# Substitutions in a minibinder against HypA

The target is the bacterial hydrogenase maturation factor HypA.

Target sequence: MHELSLAMDLVEQLTEVAARENASAVTGIHVVIGAMSGVERIPFEFAFPEAARNTPMEGAVLNIEEVPVVIRCSDCCLETEIHNLLMVCPWCNSVSVEVIQGKEFIIKSMEIR

Starting binder: QEERRLHLVAAYALAERFGPERLQIRLVDDDDSTVVHFPVPADDDSYRIFILTVRDSADEAEVDRRVEEALAEVEEALRAQ

A model of the two together, with the target as the first chain:
């Protein structure tokens, strides 16, 4: 449900891009999904073909790039990948951290003819 | 808005480096965001459109990072030709 709604919104946006570029077909789409985005890759992969049905994106190759969570610590100024779901700097144990990567759900590129 | 314009200037500086024959930038105004398209030729008869969306609500650090990443990927794609 959630991933289908996201796929439909994406297809709507990319259909406008394809029209503006006078594309006859979209052959590929590159999407970035962050580990903290709330979007799960597999459900999104199943949802995308349905959302793309009867659009210029029908049959397009969907390429998904998954990216990890990266935090920046304001106390020690280091940027670190984390995989443990804890928002704590692993080097100095500060809780003053900011997520700088991992929340993404974005289109990075599309291939058109 | 002024910081976002500076990042767009950086994108146009890359377009000048590679020339309009190899890189064209399209700006698409939207109510709450600026969308930049970087059409790059790929295989014969095809293009890869790199898309960068900058929302009014994004903080400056996130915008800077995403602009630099997008421009680096476009530069790599153009260099590979």
């Amino acid at each position: 449900m959630h991933e289908l709604s996201l796929a439909m919104d994406l297809v709507e946006q990319l259909t406008e891009v394809a029209a503006r570029e006078n594309a006859s077909a979209v052959t590929g789409i590159h999407v970035v999904i962050g580990a903290m985005s709330g979007v799960e890759r597999i459900p999104f992969e199943f949802a995308f073909p349905e959302a793309a049905r009867n659009t210029p994106m029908e049959g397009a190759v969907l390429n998904i790039e998954e990216v990890p969570v990266v935090i920046r610590c304001s106390d020690c100024c280091l940027e670190t990948e984390i995989h443990n779901l804890l928002m704590v700097c692993p080097w100095c144990n500060s809780v003053s951290v900011e997520v700088i990567q991992g929340k993404e759900f974005i289109i990075k590129s599309m291939e058109i003819r | 808005q002024e910081e976002r314009r500076l990042h767009l200037v950086a994108a146009y500086a890359l377009a000048e480096r590679f020339g309009p024959e190899r890189l064209q930038i399209r700006l698409v105004d939207d109510d709450d965001s600026t969308v930049v398209h970087f059409p790059v030729p790929a295989d014969d008869d095809s293009y890869r459109i790199f898309i960068l969306t900058v929302r009014d609500s994004a903080d400056e650090a996130e915008v800077d990072r995403r602009v630099e990443e997008a421009l680096a990927e476009v530069e790599e794609a153009l260099r590979a030709q």

All structures and binding effects described here are computed, not measured.

## Step 1: R to Y at position 48, E to Y at position 73

The starting binder is the first reference. Its R48, on strand 3, packs against target S109 and forms a salt bridge with E111. Its E73, on helix 2, pairs with target K108 but lies near the like-charged E65.

Predicted engagement falls, so the reference stays. The variant cannot be placed confidently, perhaps because tyrosines sustain neither salt bridge.

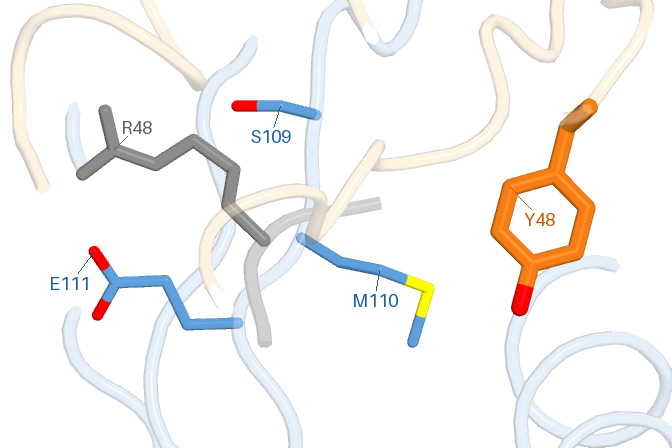
R to Y at position 48, overlaid on the earlier pose beside target S109, M110 and E111, with old side chains gray, new orange and target residues blue. These views use one predicted model apiece and draw its polar contacts as dashes; some don't hold up in repeat predictions, and the text doesn't count them.

## Step 2: D to G at position 44, S to G at position 46

Binder loop residue D44 has no steady target contact, and S46 only grazes target I112 and R113.

Predicted binding is about level, and the reference stays. The glycines leave these contacts unchanged, suggesting that neither side chain contributes much.

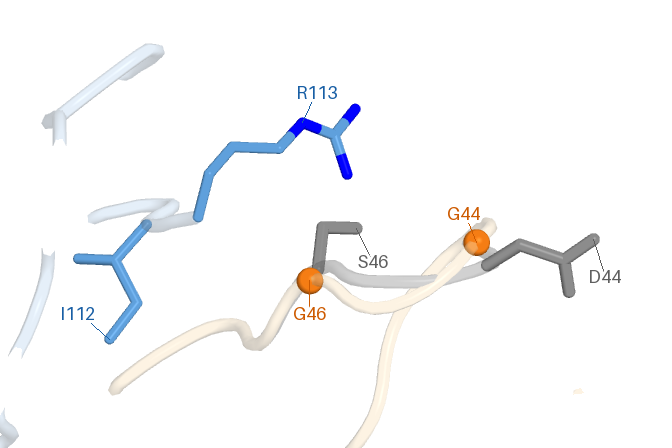
Glycines at positions 44 and 46, with target I112 and R113.

## Step 3: D to R at position 30, E to A at position 73

Binder D30 sits in a loop without steady target contact, while E73 bridges to target K108.

By the model's reckoning, this variant binds more strongly, and it becomes the reference. Binder R30 forms a salt bridge with target E16, while A73 merely brushes K108. Binder H37 and I51 also gain contacts on the target helix. The new charge pair may help, as may removing an acid near target E65.

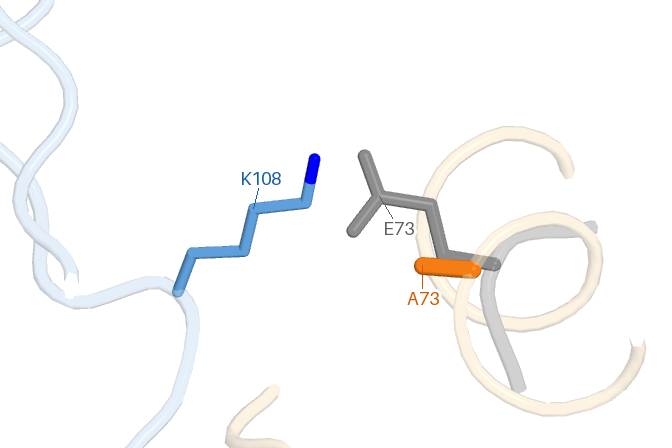
E to A at position 73, with target K108.

## Step 4: V to I at position 28, D to N at position 56

Binder V28, on strand 1, rests against target R20. Loop residue D56 has no steady contact.

Applied to the reference, these substitutions favor predicted binding, and both carry forward. Binder I28 spans target E16, V17 and R20, while N56 stays uninvolved. Binder L27 gains a backbone hydrogen bond to target R20, though strand 3 loses some packing. The extra carbon at position 28 plausibly fits the helix surface better.

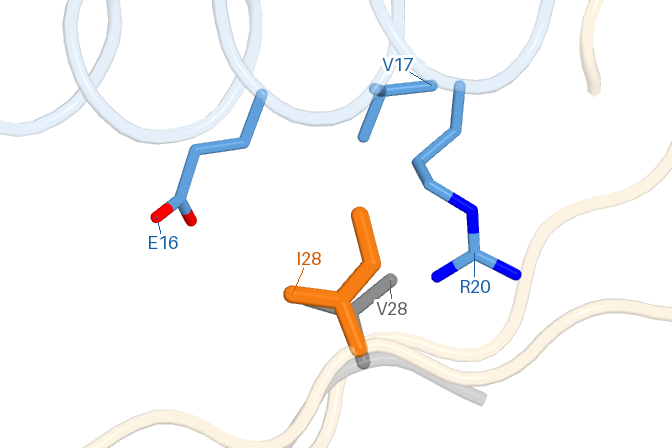
V to I at position 28, with the old binder overlaid on the new pose, beside target E16, V17 and R20.

## Step 5: V to E at position 35, P to F at position 41

On binder strand 2, V35 packs against target Q13, and P41 has no steady contact.

The predicted advantage goes to the reference by a wide margin. Neither new residue holds a target contact. The pose shifts, and binder L27 and I28 lose helix contacts gained in step 4. A charge may suit position 35 poorly, or replacing the proline may disturb the strand.

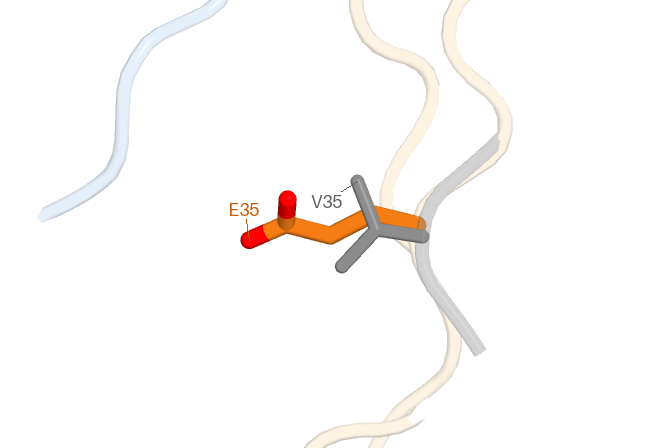
V to E at position 35, with the old binder overlaid on the new pose and no target residue close enough to draw.

## Step 6: R to M at position 30, I to M at position 49

Binder R30 touches target Q13 and pairs with E16. On strand 3, I49 packs against target E21, M110 and I112, and its backbone hydrogen-bonds to M110.

With these substitutions, predicted affinity drops sharply, and both are discarded. Binder M30 keeps Q13 but loses the salt bridge, while M49 retains its contacts and adds target V17. The lost charge or methionine's greater flexibility could be responsible.

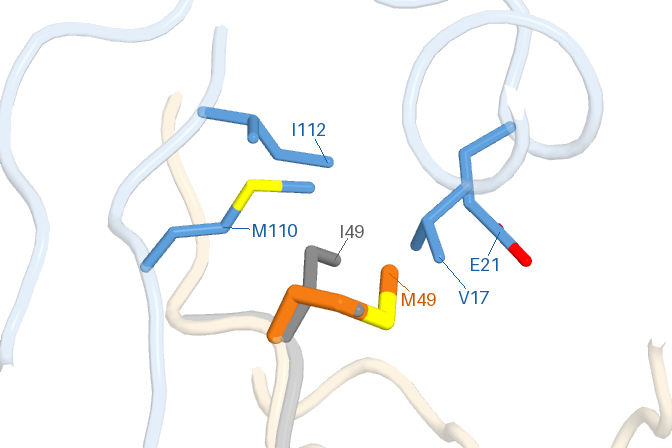
I to M at position 49, with target V17, E21, M110 and I112.

## Step 7: F to N at position 38, I to D at position 51

Binder F38, on strand 2, grazes target E21. On strand 3, I51 packs against target I107 and makes a backbone hydrogen bond with K108.

Modelled engagement is greatly reduced, and the reference stays. No reliable pose emerges. Aspartate would put a charge against a hydrophobic surface, and losing F38 may also weaken the binder's fold.

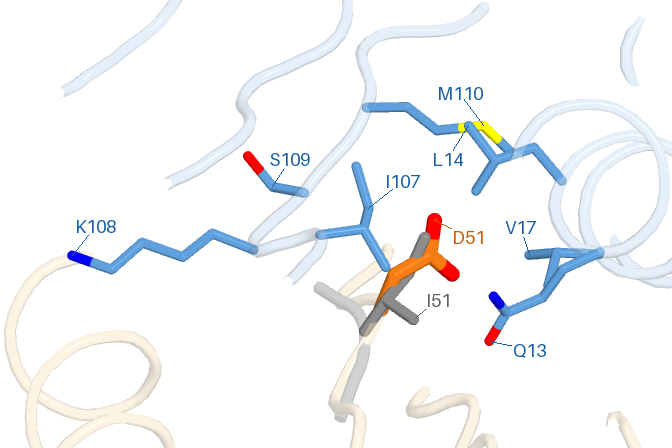
I to D at position 51, overlaid on the earlier pose, among target residues including V17, I107 and M110.

## Step 8: V to I at position 35, I to S at position 51

Binder V35 contacts target Q13, and I51 contacts I107 and K108.

Predicted binding is far down, so neither substitution is kept. Again the placement is uncertain. Serine and aspartate both remove hydrophobic bulk from position 51, a likely shared cause, although neither is tested alone.

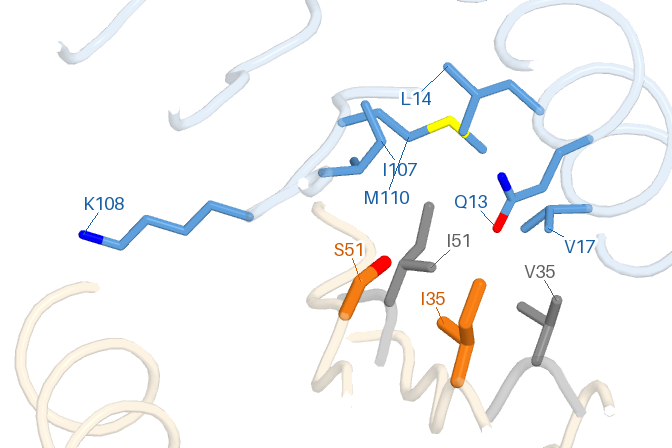
V to I at position 35 and I to S at position 51, with target residues including Q13, V17 and I107.

## Step 9: P to I at position 39, Y to R at position 47, R to P at position 55

Binder P39, on strand 2, touches target E21. On strand 3, Y47 packs against target I112 and pairs with its backbone, while R55 has no steady contact.

The model rates this variant the stronger binder, making it the reference. Binder R47 keeps the I112 contacts and adds a hydrogen bond to the target's E21 backbone. Binder I39 still touches target E21, and P55 stays uninvolved. Elsewhere, binder R48 and F50 gain contacts with target S109, and E69 pairs with K108, while L27 and I28 lose helix contacts. Arginine's reach may help by linking the target's strand and helix.

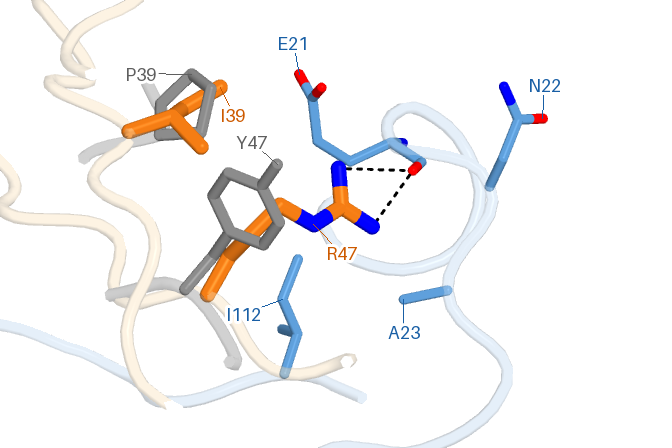
P to I at position 39 and Y to R at position 47, with target E21, N22, A23 and I112.

## Step 10: R to A at position 47, I to L at position 49

Binder R47 links target E21 and I112, while I49 packs against M110 and I112.

These substitutions disfavor predicted binding and are dropped. Backbone pairing survives, but binder A47 cannot reach target E21, L49 trades I112 for E21, and I51 loses I107. Both the missing hydrogen bond and the altered packing may matter.

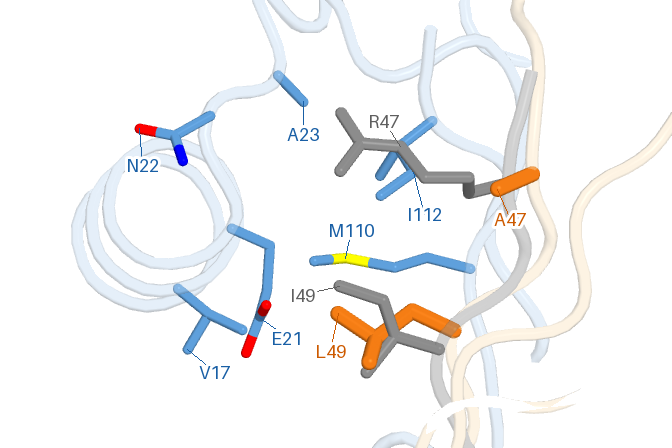
R to A at position 47 and I to L at position 49, with target residues including E21, M110 and I112.

## Step 11: H to Q at position 7, S to E at position 46, A to D at position 73

Binder H7, on helix 1, and A73 lack steady contacts. S46 skims target E111, I112 and R113.

The prediction is roughly a tie, so the reference stays. Binder E46 hydrogen-bonds to target T27 and touches R113, while Q7 remains uninvolved. Binder R48 pairs with target E111, and D73 replaces E69 as K108's partner. These polar contacts may barely repay the water they displace.

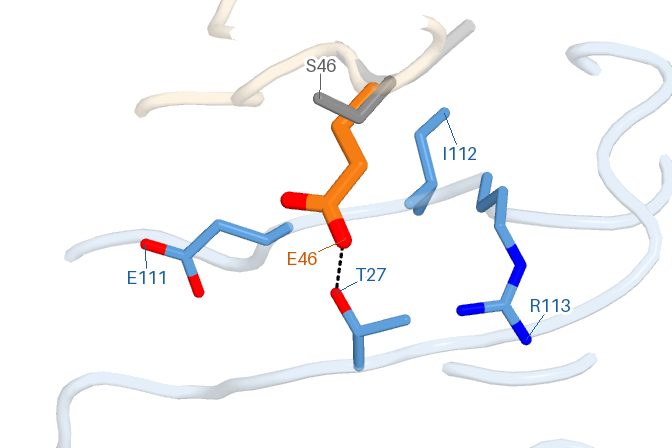
S to E at position 46, with target T27, E111, I112 and R113.

## Step 12: R to E at positions 47 and 48

Binder R47 contacts target E21 and I112, and R48 hydrogen-bonds to S109.

Expected affinity falls steeply, and the reference stays. The model finds no convincing pose, plausibly because the new glutamates repel target E21 and E111.

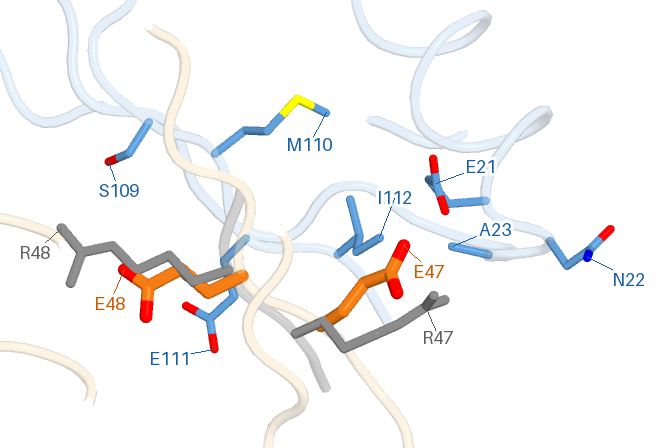
R to E at positions 47 and 48, overlaid on the earlier pose, with target residues including E21, S109 and E111.

## Step 13: H to Q at position 7, D to A at position 43

Neither binder H7 nor loop residue D43 steadily touches the target.

Predicted engagement is comparable, and the reference stays. The replacements make no steady contacts either, which probably explains the tie.

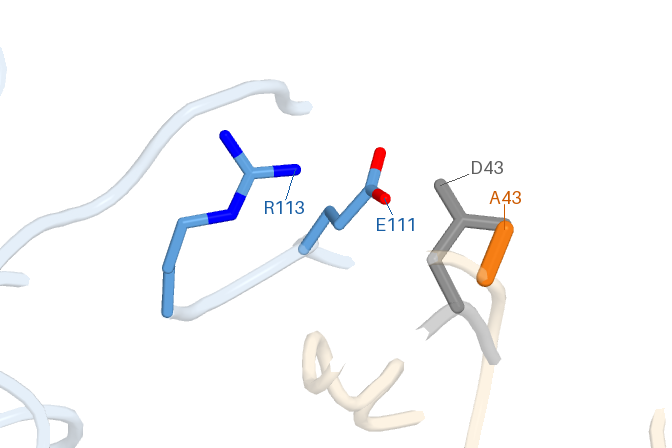
D to A at position 43, with target E111 and R113.

## Step 14: T to I at position 53, A to D at position 73

Binder T53, on strand 3, and A73 both lack steady contacts.

Modelled binding is about flat, leaving the reference unchanged. Binder I53 stays uninvolved, D73 again pairs with target K108, and R47 gains a salt bridge to E21. Extra charge pairs here seem to add little.

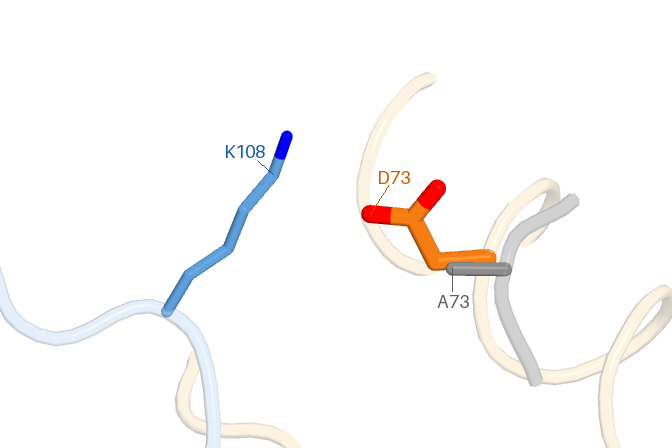
A to D at position 73, with target K108.

## Step 15: R to S at position 26, H to M at position 37, D to Y at position 45

Binder R26, on strand 1, forms a salt bridge with target E21. H37, on strand 2, packs against target V17, and loop residue D45 brushes I112 and R113.

The model judges this variant weaker, so it is set aside. Binder M37 keeps target V17, but S26 only grazes E21, and Y45 only grazes R113. Binder E69 also loses target K108. Losing the R26 salt bridge may contribute, even though binder R47 picks up one with target E21.

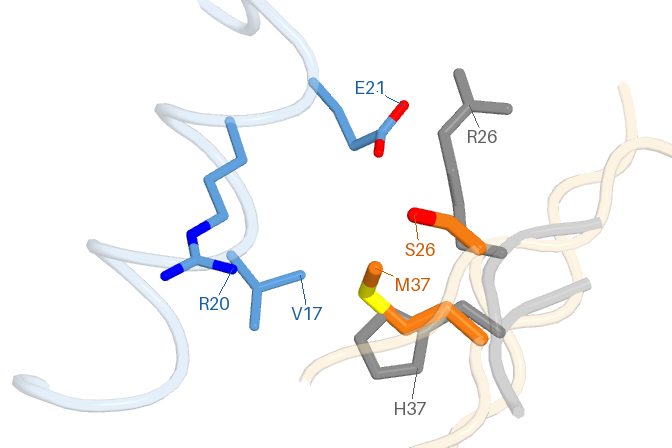
R to S at position 26 and H to M at position 37, with target V17, R20 and E21.

## Step 16: E to R at position 3, A to G at position 10, D to G at position 45

Binder E3 and A10, on helix 1, have no steady contacts, and D45 lightly touches target I112 and R113.

These substitutions are about neutral for predicted binding, and the reference stays. No new residue contacts the target steadily. Binder E69 loses its salt bridge with target K108, apparently at little cost.

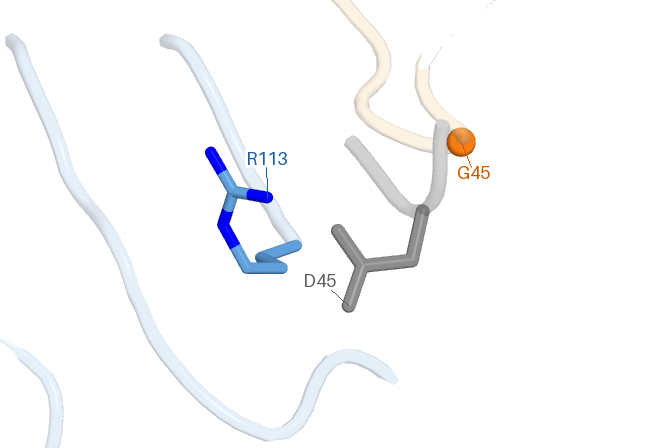
D to G at position 45, with target R113.

## What HypA wants from a binder

The best design combines the substitutions from steps 3, 4 and 9. It has a confidently modelled interface and is predicted to bind far better than the start.

Final binder: QEERRLHLVAAYALAERFGPERLQIRLIDRDDSTVVHFIVPADDDSRRIFILTVPNSADEAEVDRRVEEALAAVEEALRAQ

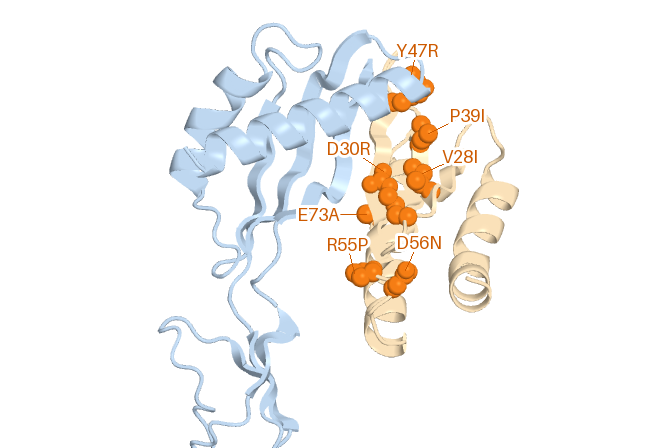
The final complex, with the target pale blue, the binder pale orange and substituted side chains as orange spheres.

The predictions favor a binder strand whose positions 47, 49 and 51 pair with the backbone of target I112, M110 and K108. Isoleucines at 49 and 51 cover target I107, M110 and I112, while binder R48 and F50 contact S109. On the target helix, binder H37 packs against V17, I39 packs against E21, and arginines at 26 and 47 make polar contacts with E21.

Binder I28 and R30 arrive in improving steps, but their early contacts largely fade, and R30 ends near the like-charged target R20. Binder positions 43 to 46 appear tolerant, and extra salt bridges to target K108 bring no clear predicted gain.

The predictions argue against acids at binder positions 47 and 48, small or charged residues at 51, and replacing I49 or V35. Every step changes several residues, so these individual preferences remain inferences.